Design review of a minibinder against a DUF3617 domain-containing protein

The target was a DUF3617 domain-containing protein from Acidobacteriota, possibly a single domain of it. Its site combined a helical stretch of hydrophobic and basic side chains with an adjoining loop and nearby strands.

Target sequence: MRTILAGLVMLSSVAVWAADKLQPLNVKAGLWETTTTRITNGEMPIPAEFLARLTPEQRGKMEARMKANSAEKTKTNTNTSKSCMTKEKLEKAPFSDEQKDCTRTIVTSTSNKAEVRFTCEKADTMVNGTINIEALDPENVKGSGNTTMTGGGHTMNTSGAFTSKWLGTDCGAVK

Starting binder, 65 residues: NPPPSSQKSQLLRIVLEMYDDGDLSPEEVKPLLAFLKNYDDFGGGDEEVEKIVDEEIDKVLEELS

This is the structural model for those sequences.
């Protein structure tokens, strides 16, 4: 998260620190339950380093399986999980952790909303996406996102939505 | 069943299918699985899914050793 606009600091001292700032969401600490639905379609990129370990015949067979899988209809998956939201985690803004090989652009960040766009590039694979989070109230959060992964002539799209609800202050054994 | 959305999990499934079909030998599967375990998947934001996939890889590597 380097400040690209360091040159504008000459016009304003605040510009040195004007990297995009994320605000923490105003939600309760404690035990949360999240339900996520993901829809995936398209052909998944295969890393070049992975293909390099295969013979030409094996590469052909792997690519045929990938094409056959991608010819199938859109896949939808729903998962529910629990997590513990500590005060330390809450004091960090959403998406505040550094992501290797990714660049993040903040579109919106308030105490109840966050929208970021990201681009990740590693070797011959690129991921572009957008994630939205909204705290409807201190006990209820919703979010959505879309990503596109491209590489080696393949494109895979993933869209998803989640809802999270606060269950109580005691996380028990949940981390 | 872990969600199939991650690049790592989809590649694991295909490697195992090719192994079961005789398209990969045990000696060819081992380095592919080692690569996958060390592969940093951009879409691997779900730590529980990554843990399940990594545990599956470890099991297969142990069985092949």
């Amino acid at each position: 998260m380097r400040t690209i606009l360091a040159g504008l600091v000459m016009l304003s001292s605040v510009a040195v620190w004007a990297a995009d700032k994320l605000q923490p969401l105003n939600v309760k600490a404690g035990l949360w339950e999240t339900t996520t639905t993901r829809i995936t379609n398209g052909e998944m990129p295969i890393p070049a380093e992975f293909l390099a370990r295969l013979t030409p015949e094996q590469r052909g067979k792997m690519e045929a399986r990938m094409k056959a899988n991608s010819a199938e209809k859109t896949k939808t998956n729903t998962n529910t999980s629990k997590s513990c939201m500590t005060k330390e985690k809450l004091e960090k803004a959403p998406f505040s952790d550094e992501q290797k090989d990714c660049t993040r652009t903040i579109v919106t960040s308030t105490s109840n909303k966050a929208e970021v766009r990201f681009t990740c590039e590693k070797a011959d694979t690129m991921v572009n996406g957008t994630i939205n989070i909204e705290a409807l109230d201190p006990e209820n959060v919703k979010g959505s996102g879309n990503t596109t992964m491209t590489g080696g002539g393949h494109t895979m799209n993933t869209s998803g939505a989640f809802t999270s609800k606060w269950l109580g202050t005691d996380c028990g054994a949940v981390k | 069943n872990p969600p199939p959305s991650s690049q790592k999990s989809q590649l694991l499934r295909i490697v195992l299918e090719m192994y079961d079909d005789g398209d990969l030998s045990p000696e060819e599967v081992k380095p592919l699985l080692a690569f996958l375990k060390n592969y940093d998947d951009f879409g691997g934001g779900d730590e529980e899914v990554e843990k399940i996939v990594d545990e599956e890889i470890d099991k297969v590597l142990e069985e092949l050793s």

All structures and binding effects here were inferred by computation, not observed. Initially, the binder's two helices lay against the target segment from Met44 to Met66, while binder Phe42 reached from a loop to the strands around target Cys120 and Val127. Each round was judged against the parent sequence, the best design up to then, and only improvements were carried forward.

Round 1 tried S5D, at a loop serine that grazed target Arg38. The predicted grip neither tightened nor loosened. The aspartate found no lasting partner, suggesting that this position contributed little.

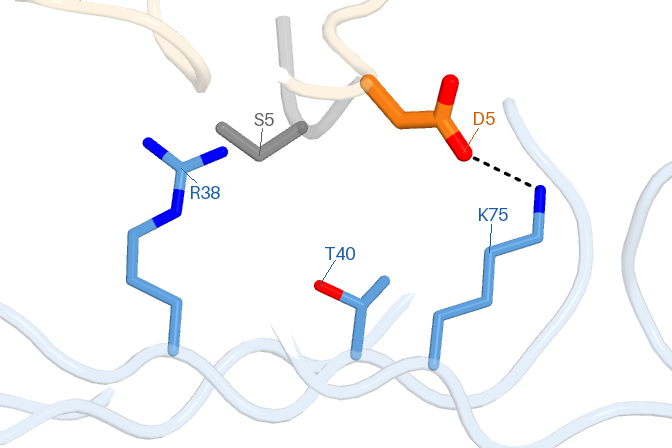
S5D near target Arg38, Thr40 and Lys75, with the old side chain gray, the new one orange and target residues blue. These views use one predicted model apiece and draw its polar contacts as dashes; the discussion ignores those that don't recur across predictions.

Round 2 tried L12S, at a first-helix leucine with no stable target contact. Once it was introduced, the modelled interaction strengthened, and this variant became the parent sequence. The serine made no stable contact either, but the binder shifted, and its Asn1 and Pro2 gained backbone hydrogen bonds to target Asn77. The benefit was presumably indirect.

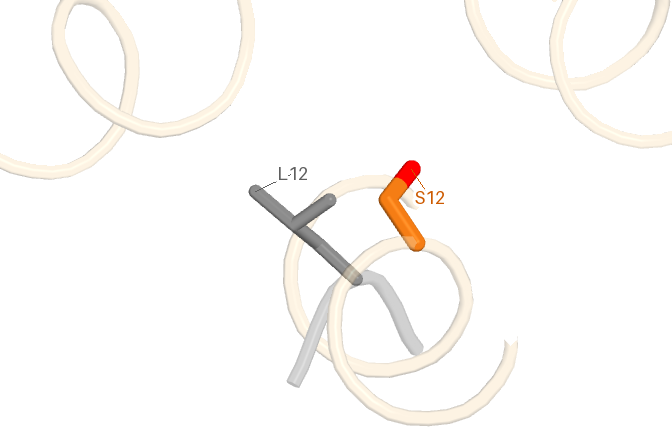
L12S on the binder's first helix.

Round 3 tried Q7P, at a first-helix glutamine that lay against target Met44 and hydrogen-bonded to the backbone of target Pro45. The result was a predicted loss of binding. Proline met target Pro45, Met149 and Met156 in a shifted pose lacking the bonds to target Asn77. It cannot donate glutamine's hydrogen bond and may also have disturbed the helix.

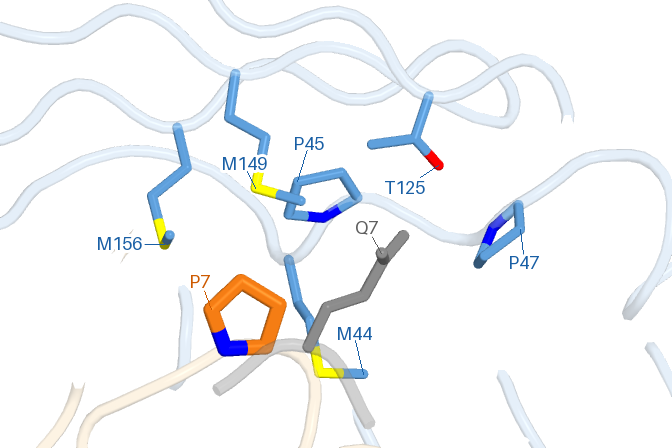
Q7P among target Met44, Pro45, Met149 and Met156.

Round 4 combined the loop edits P4V/Y39N/G45F. Binder Pro4 had rested on target Arg38 and binder Tyr39 on target Pro47, while the glycine had no steady partner. The computed effect on binding was a reduction. In a changed pose, valine lost its hold and asparagine only brushed target Glu49. The phenylalanine's contacts with target Gln99, Cys102, Cys120 and Val127 apparently did not compensate.

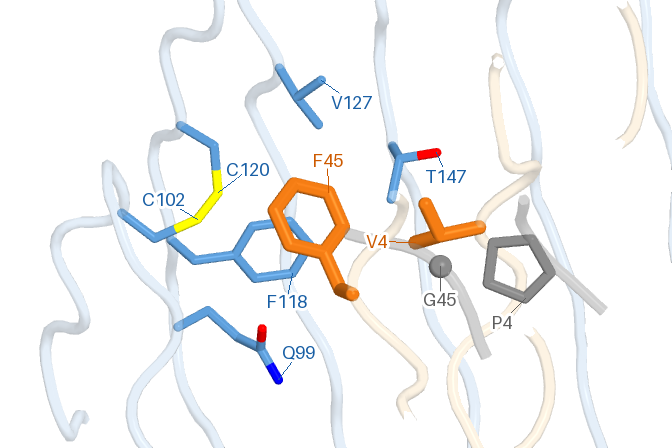
G45F and P4V with target Gln99, Cys102, Cys120 and Val127, the old binder overlaid on the new pose.

Round 5 tried S6Q, at a loop serine without a regular target contact. Introducing it lowered predicted binding. Glutamine scarcely reached target Met44, but the binder moved, losing its bonds to target Asn77 and the salt bridge from its Asp40 to target Lys122. That rearrangement may have been the cost.

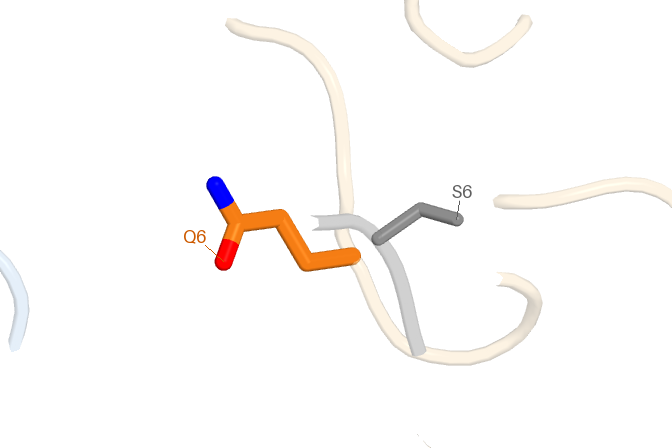
S6Q in the binder's N-terminal loop.

Round 6 combined L11M/F35Y/G45F. The leucine had touched target Ile46 and Pro47, the phenylalanine target Glu49, Phe50 and Arg53, and the glycine nothing consistently. Set against the parent sequence, the variant was modelled as an equivalent binder. Methionine added target Phe50, tyrosine gave up target Glu49, and the new phenylalanine engaged target Arg38. The bonds to target Asn77 disappeared, so gains and losses may have cancelled.

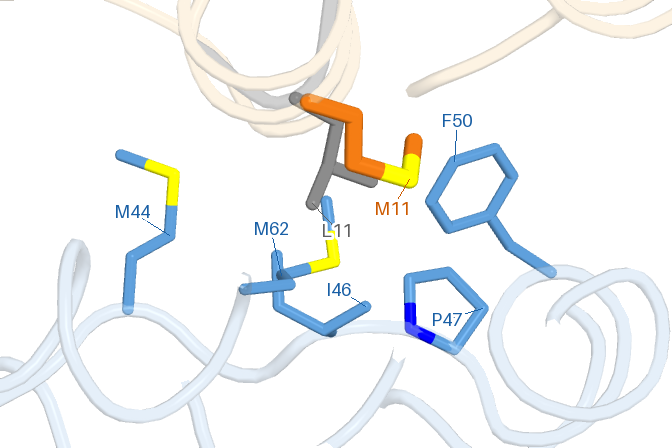
L11M beside target Ile46, Pro47 and Phe50.

Round 7 tried Y39N alone, removing the ring that covered target Pro47. The predicted grip loosened. Asparagine merely grazed target Lys122, and as the pose changed, binder Leu11 also left target Pro47. Aromatic rings stack well on proline, and a small amide probably could not substitute.

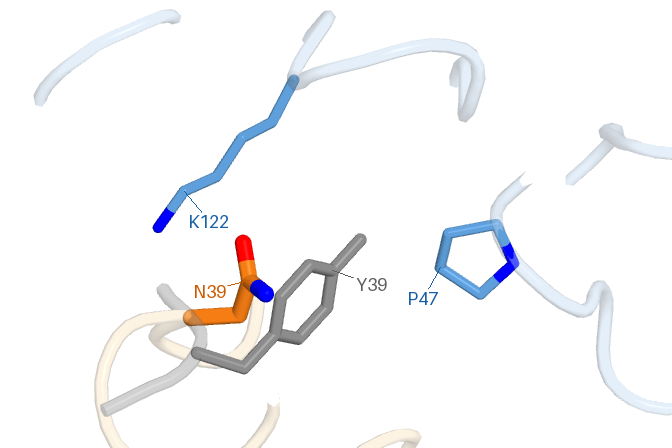
Y39N with target Pro47 and Lys122.

Round 8 tried K37R, at a second-helix lysine with no lasting target contact. The computed interaction persisted essentially unaltered. Arginine kept the charge and likewise found no partner, which probably explained the tolerance.

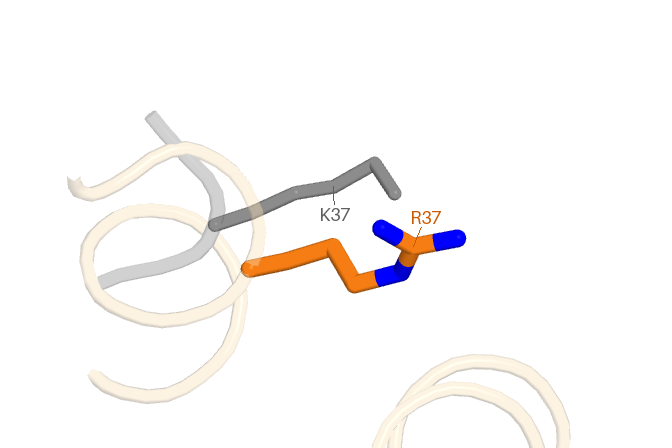
K37R on the binder's second helix.

Round 9 combined Q7P/Q10M/F35Y. Both glutamines had leaned on target Met44, the first also bonding to target Pro45, and the phenylalanine had touched target Glu49, Phe50 and Arg53. A predicted loss of binding resulted. Proline and methionine retained target Met44, but the hydrogen bond vanished and tyrosine left target Arg53. Q7P, already unfavorable alone, was the likeliest cause.

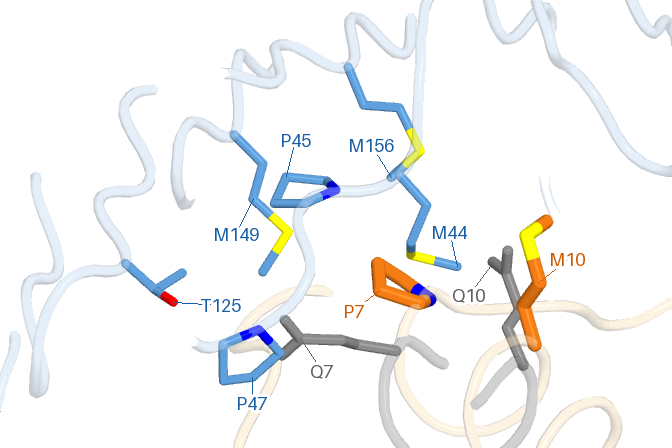
Q7P and Q10M near target Met44, Pro45, Met149 and Met156.

Round 10 tried L11M alone, where leucine sat against target Ile46 and Pro47. The modelled effect was neutral. Methionine kept the same partners, suggesting that either hydrophobic side chain could fill this space.

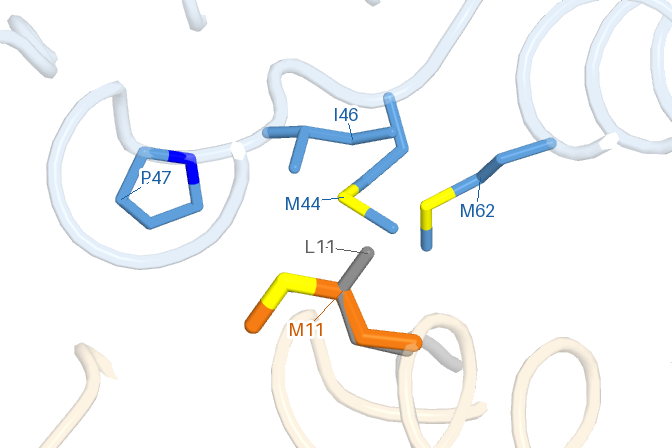
L11M with target Met44, Ile46, Pro47 and Met62.

Round 11 combined P2S/I14E/D40R. The proline's backbone had bonded to target Asn77, and the first-helix isoleucine had lain across target Met62, Arg65 and Met66. The loop aspartate had held target Lys122 by a salt bridge and a backbone hydrogen bond. Introducing the edits raised predicted binding, making this the new parent sequence.

Glutamate still lay along target Met62 and Arg65, now forming a salt bridge with that arginine and a hydrogen bond with target Asn69. Both backbone bonds survived, although binder Arg40 lost the aspartate's salt bridge and approached the like charge of target Lys100. The glutamate's polar contacts were a plausible source of the gain, but none of these edits was tested alone.

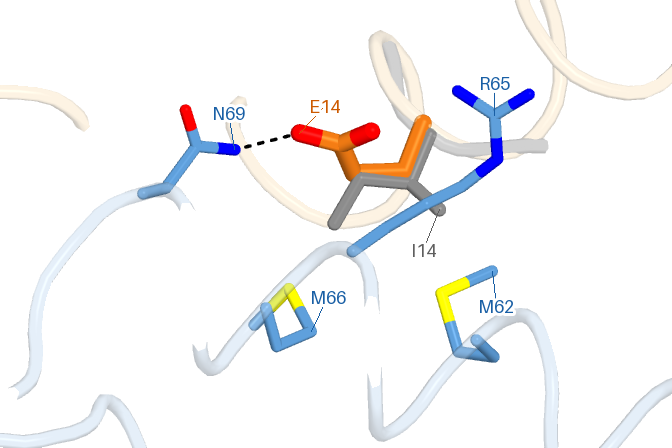
I14E facing target Met62, Arg65, Met66 and Asn69.

Round 12 combined E14I/F35Y/G45F, replacing the glutamate paired with target Arg65 and Asn69, the phenylalanine by target Phe50, and the unengaged glycine. The variant was a weaker predicted binder than the parent sequence. In an altered pose, isoleucine regained target Met66, tyrosine kept its predecessor's partners, and the new phenylalanine met target Phe95, Phe118 and Ile131. Losing the glutamate's polar bonds may have contributed.

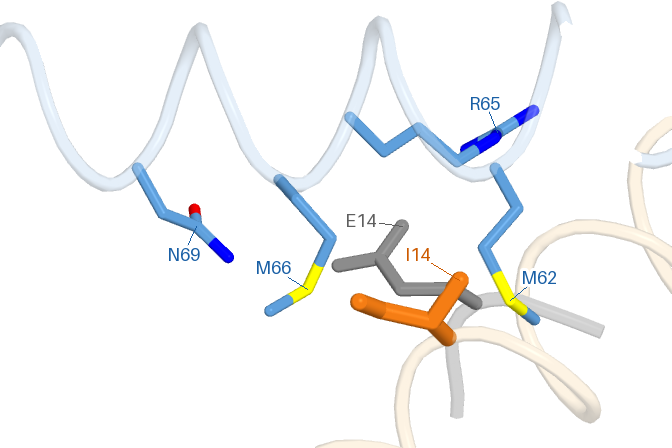
E14I facing target Met62, Arg65, Met66 and Asn69.

Round 13 tried G45F alone, at the loop glycine that lacked a steady partner. The modelled grip loosened. The ring only skimmed target Gln99, while binder Pro4 left target Arg38 and Asn77. Its partners differed from variant to variant, suggesting that it had no well-defined pocket.

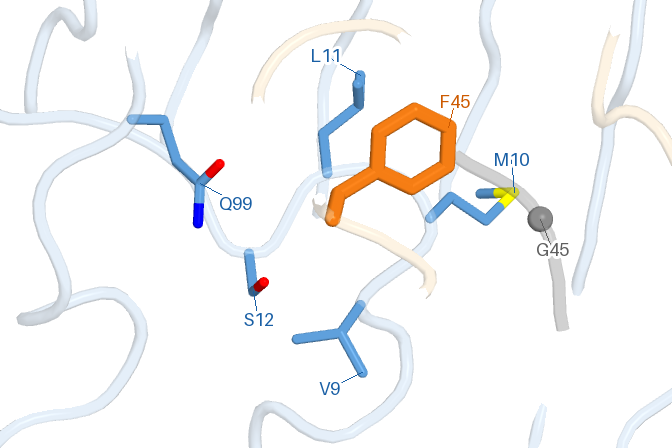
G45F with target Gln99 and Val9 through Ser12, the old binder overlaid on the new pose.

Round 14 tried Q10L, at a first-helix glutamine against target Met44 and Met66. With leucine in place, the predicted interaction weakened. Both methionines stayed in contact, so local packing did not explain it. The cost may have arisen elsewhere, as binder Glu14 lost its bond to target Asn69 and binder Pro4 came away again.

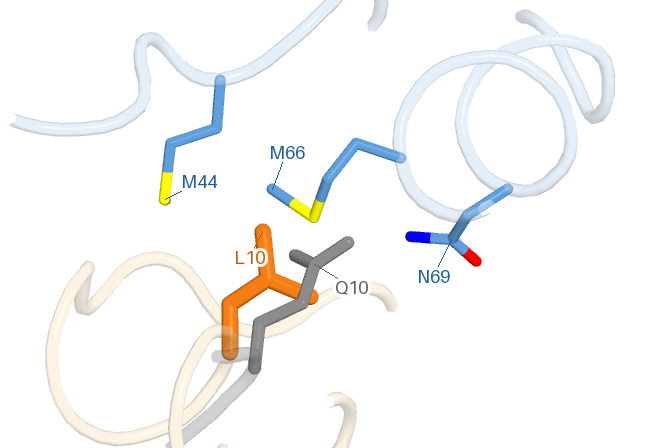
Q10L beside target Met44, Met66 and Asn69.

Round 15 combined S5D/Q10L/G45F. The serine had brushed target Met44, the glutamine had touched target Met44 and Met66, and the glycine had been unengaged. The result was a computed loss of binding. In a shifted pose, aspartate formed a salt bridge with target Lys75, leucine added target Asn69 and phenylalanine met target Ile131, but binder Arg40 lost its bond to target Lys122. The new contacts apparently could not offset two edits that were each unfavorable alone.

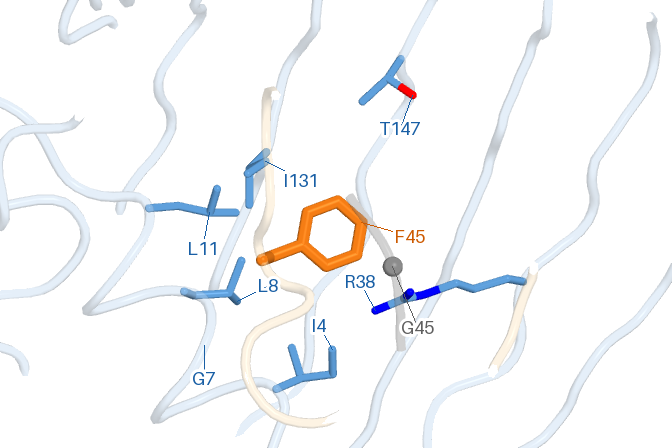
G45F with target Arg38, Ile131 and Thr147, the old binder overlaid on the new pose.

Round 16 tried L36D, at a second-helix leucine resting on target Phe50. The effect on predicted binding was a large reduction, and the binder could no longer be placed reliably. Burying a carboxylate against an aromatic face is costly, and it may also have disrupted the binder's own helix packing.

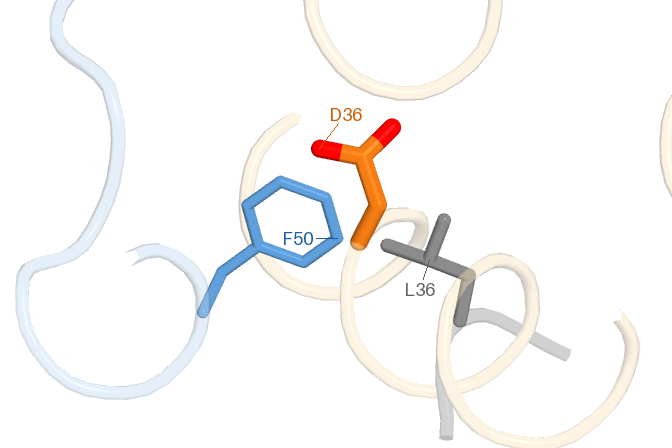
L36D beside target Phe50, the variant overlaid on the earlier pose.

Round 17 combined V15I/D23Y/L36E. The valine and leucine had both touched target Phe50, while the aspartate, between the helices, had formed salt bridges with target Lys61 and Arg65. Introducing the edits sharply lowered predicted binding and left no trustworthy pose. Another acid at binder position 36 was a likely cause, though removing the aspartate's charge or enlarging the valine could also have mattered.

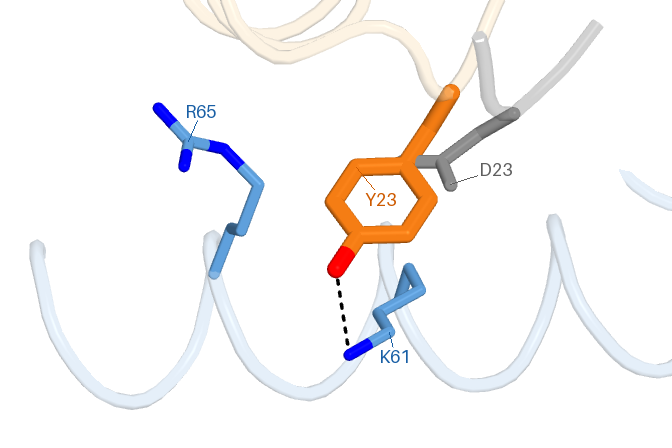
D23Y with target Lys61 and Arg65.

Round 18 combined E14I/F42L/D46E. The glutamate had bonded to target Arg65 and Asn69, the phenylalanine had covered target Cys120, Glu121, Lys122, Thr125 and Val127, and the loop aspartate had grazed target Arg38 and Asn79. The variant was modelled as a weaker binder than the parent sequence. Leucine kept the ring's partners and added target Met126, and binder Glu46 formed a salt bridge with target Arg38. Isoleucine again traded polar bonds for target Met66, a possible but unisolated cause.

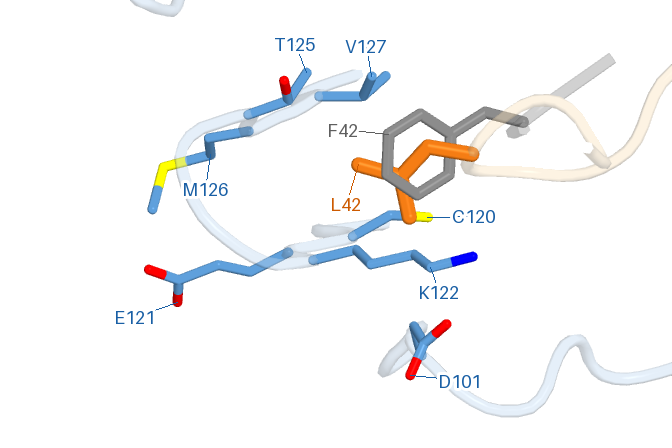
F42L against target Cys120, Glu121, Lys122, Thr125, Met126 and Val127.

The best design came from round 11 and carried P2S/L12S/I14E/D40R. It was predicted to bind far better than the start, with a confidently modelled interface.

Final binder: NSPPSSQKSQLSREVLEMYDDGDLSPEEVKPLLAFLKNYRDFGGGDEEVEKIVDEEIDKVLEELS

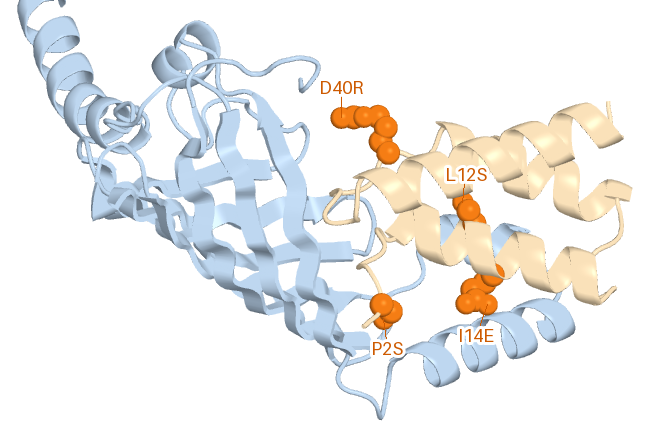
The final complex, with the target pale blue, the binder pale orange and side chains changed from the start as orange spheres.

The predictions favored a hydrophobic center around target Pro47 and Phe50, supplied by binder Leu11, Val15, Phe35, Leu36 and Tyr39, with methionine acceptable at position 11. Beside it, they favored acids facing target Arg65, namely binder Glu14, Glu17, Asp21 and Asp23, the last also pairing with target Lys61, although no acid's contribution was isolated. Glutamine was preferred over the replacements tried at binder positions 7 and 10, against target Met44, and serine over leucine at position 12. The binder's N-terminal backbone held target Asn77, and its Phe42 covered the strands around target Val127. The predictions argued most strongly against an acid at binder position 36, and also against proline at 7, asparagine at 39, leucine at 10, and enlarging binder Ser6 to glutamine or Gly45 to phenylalanine.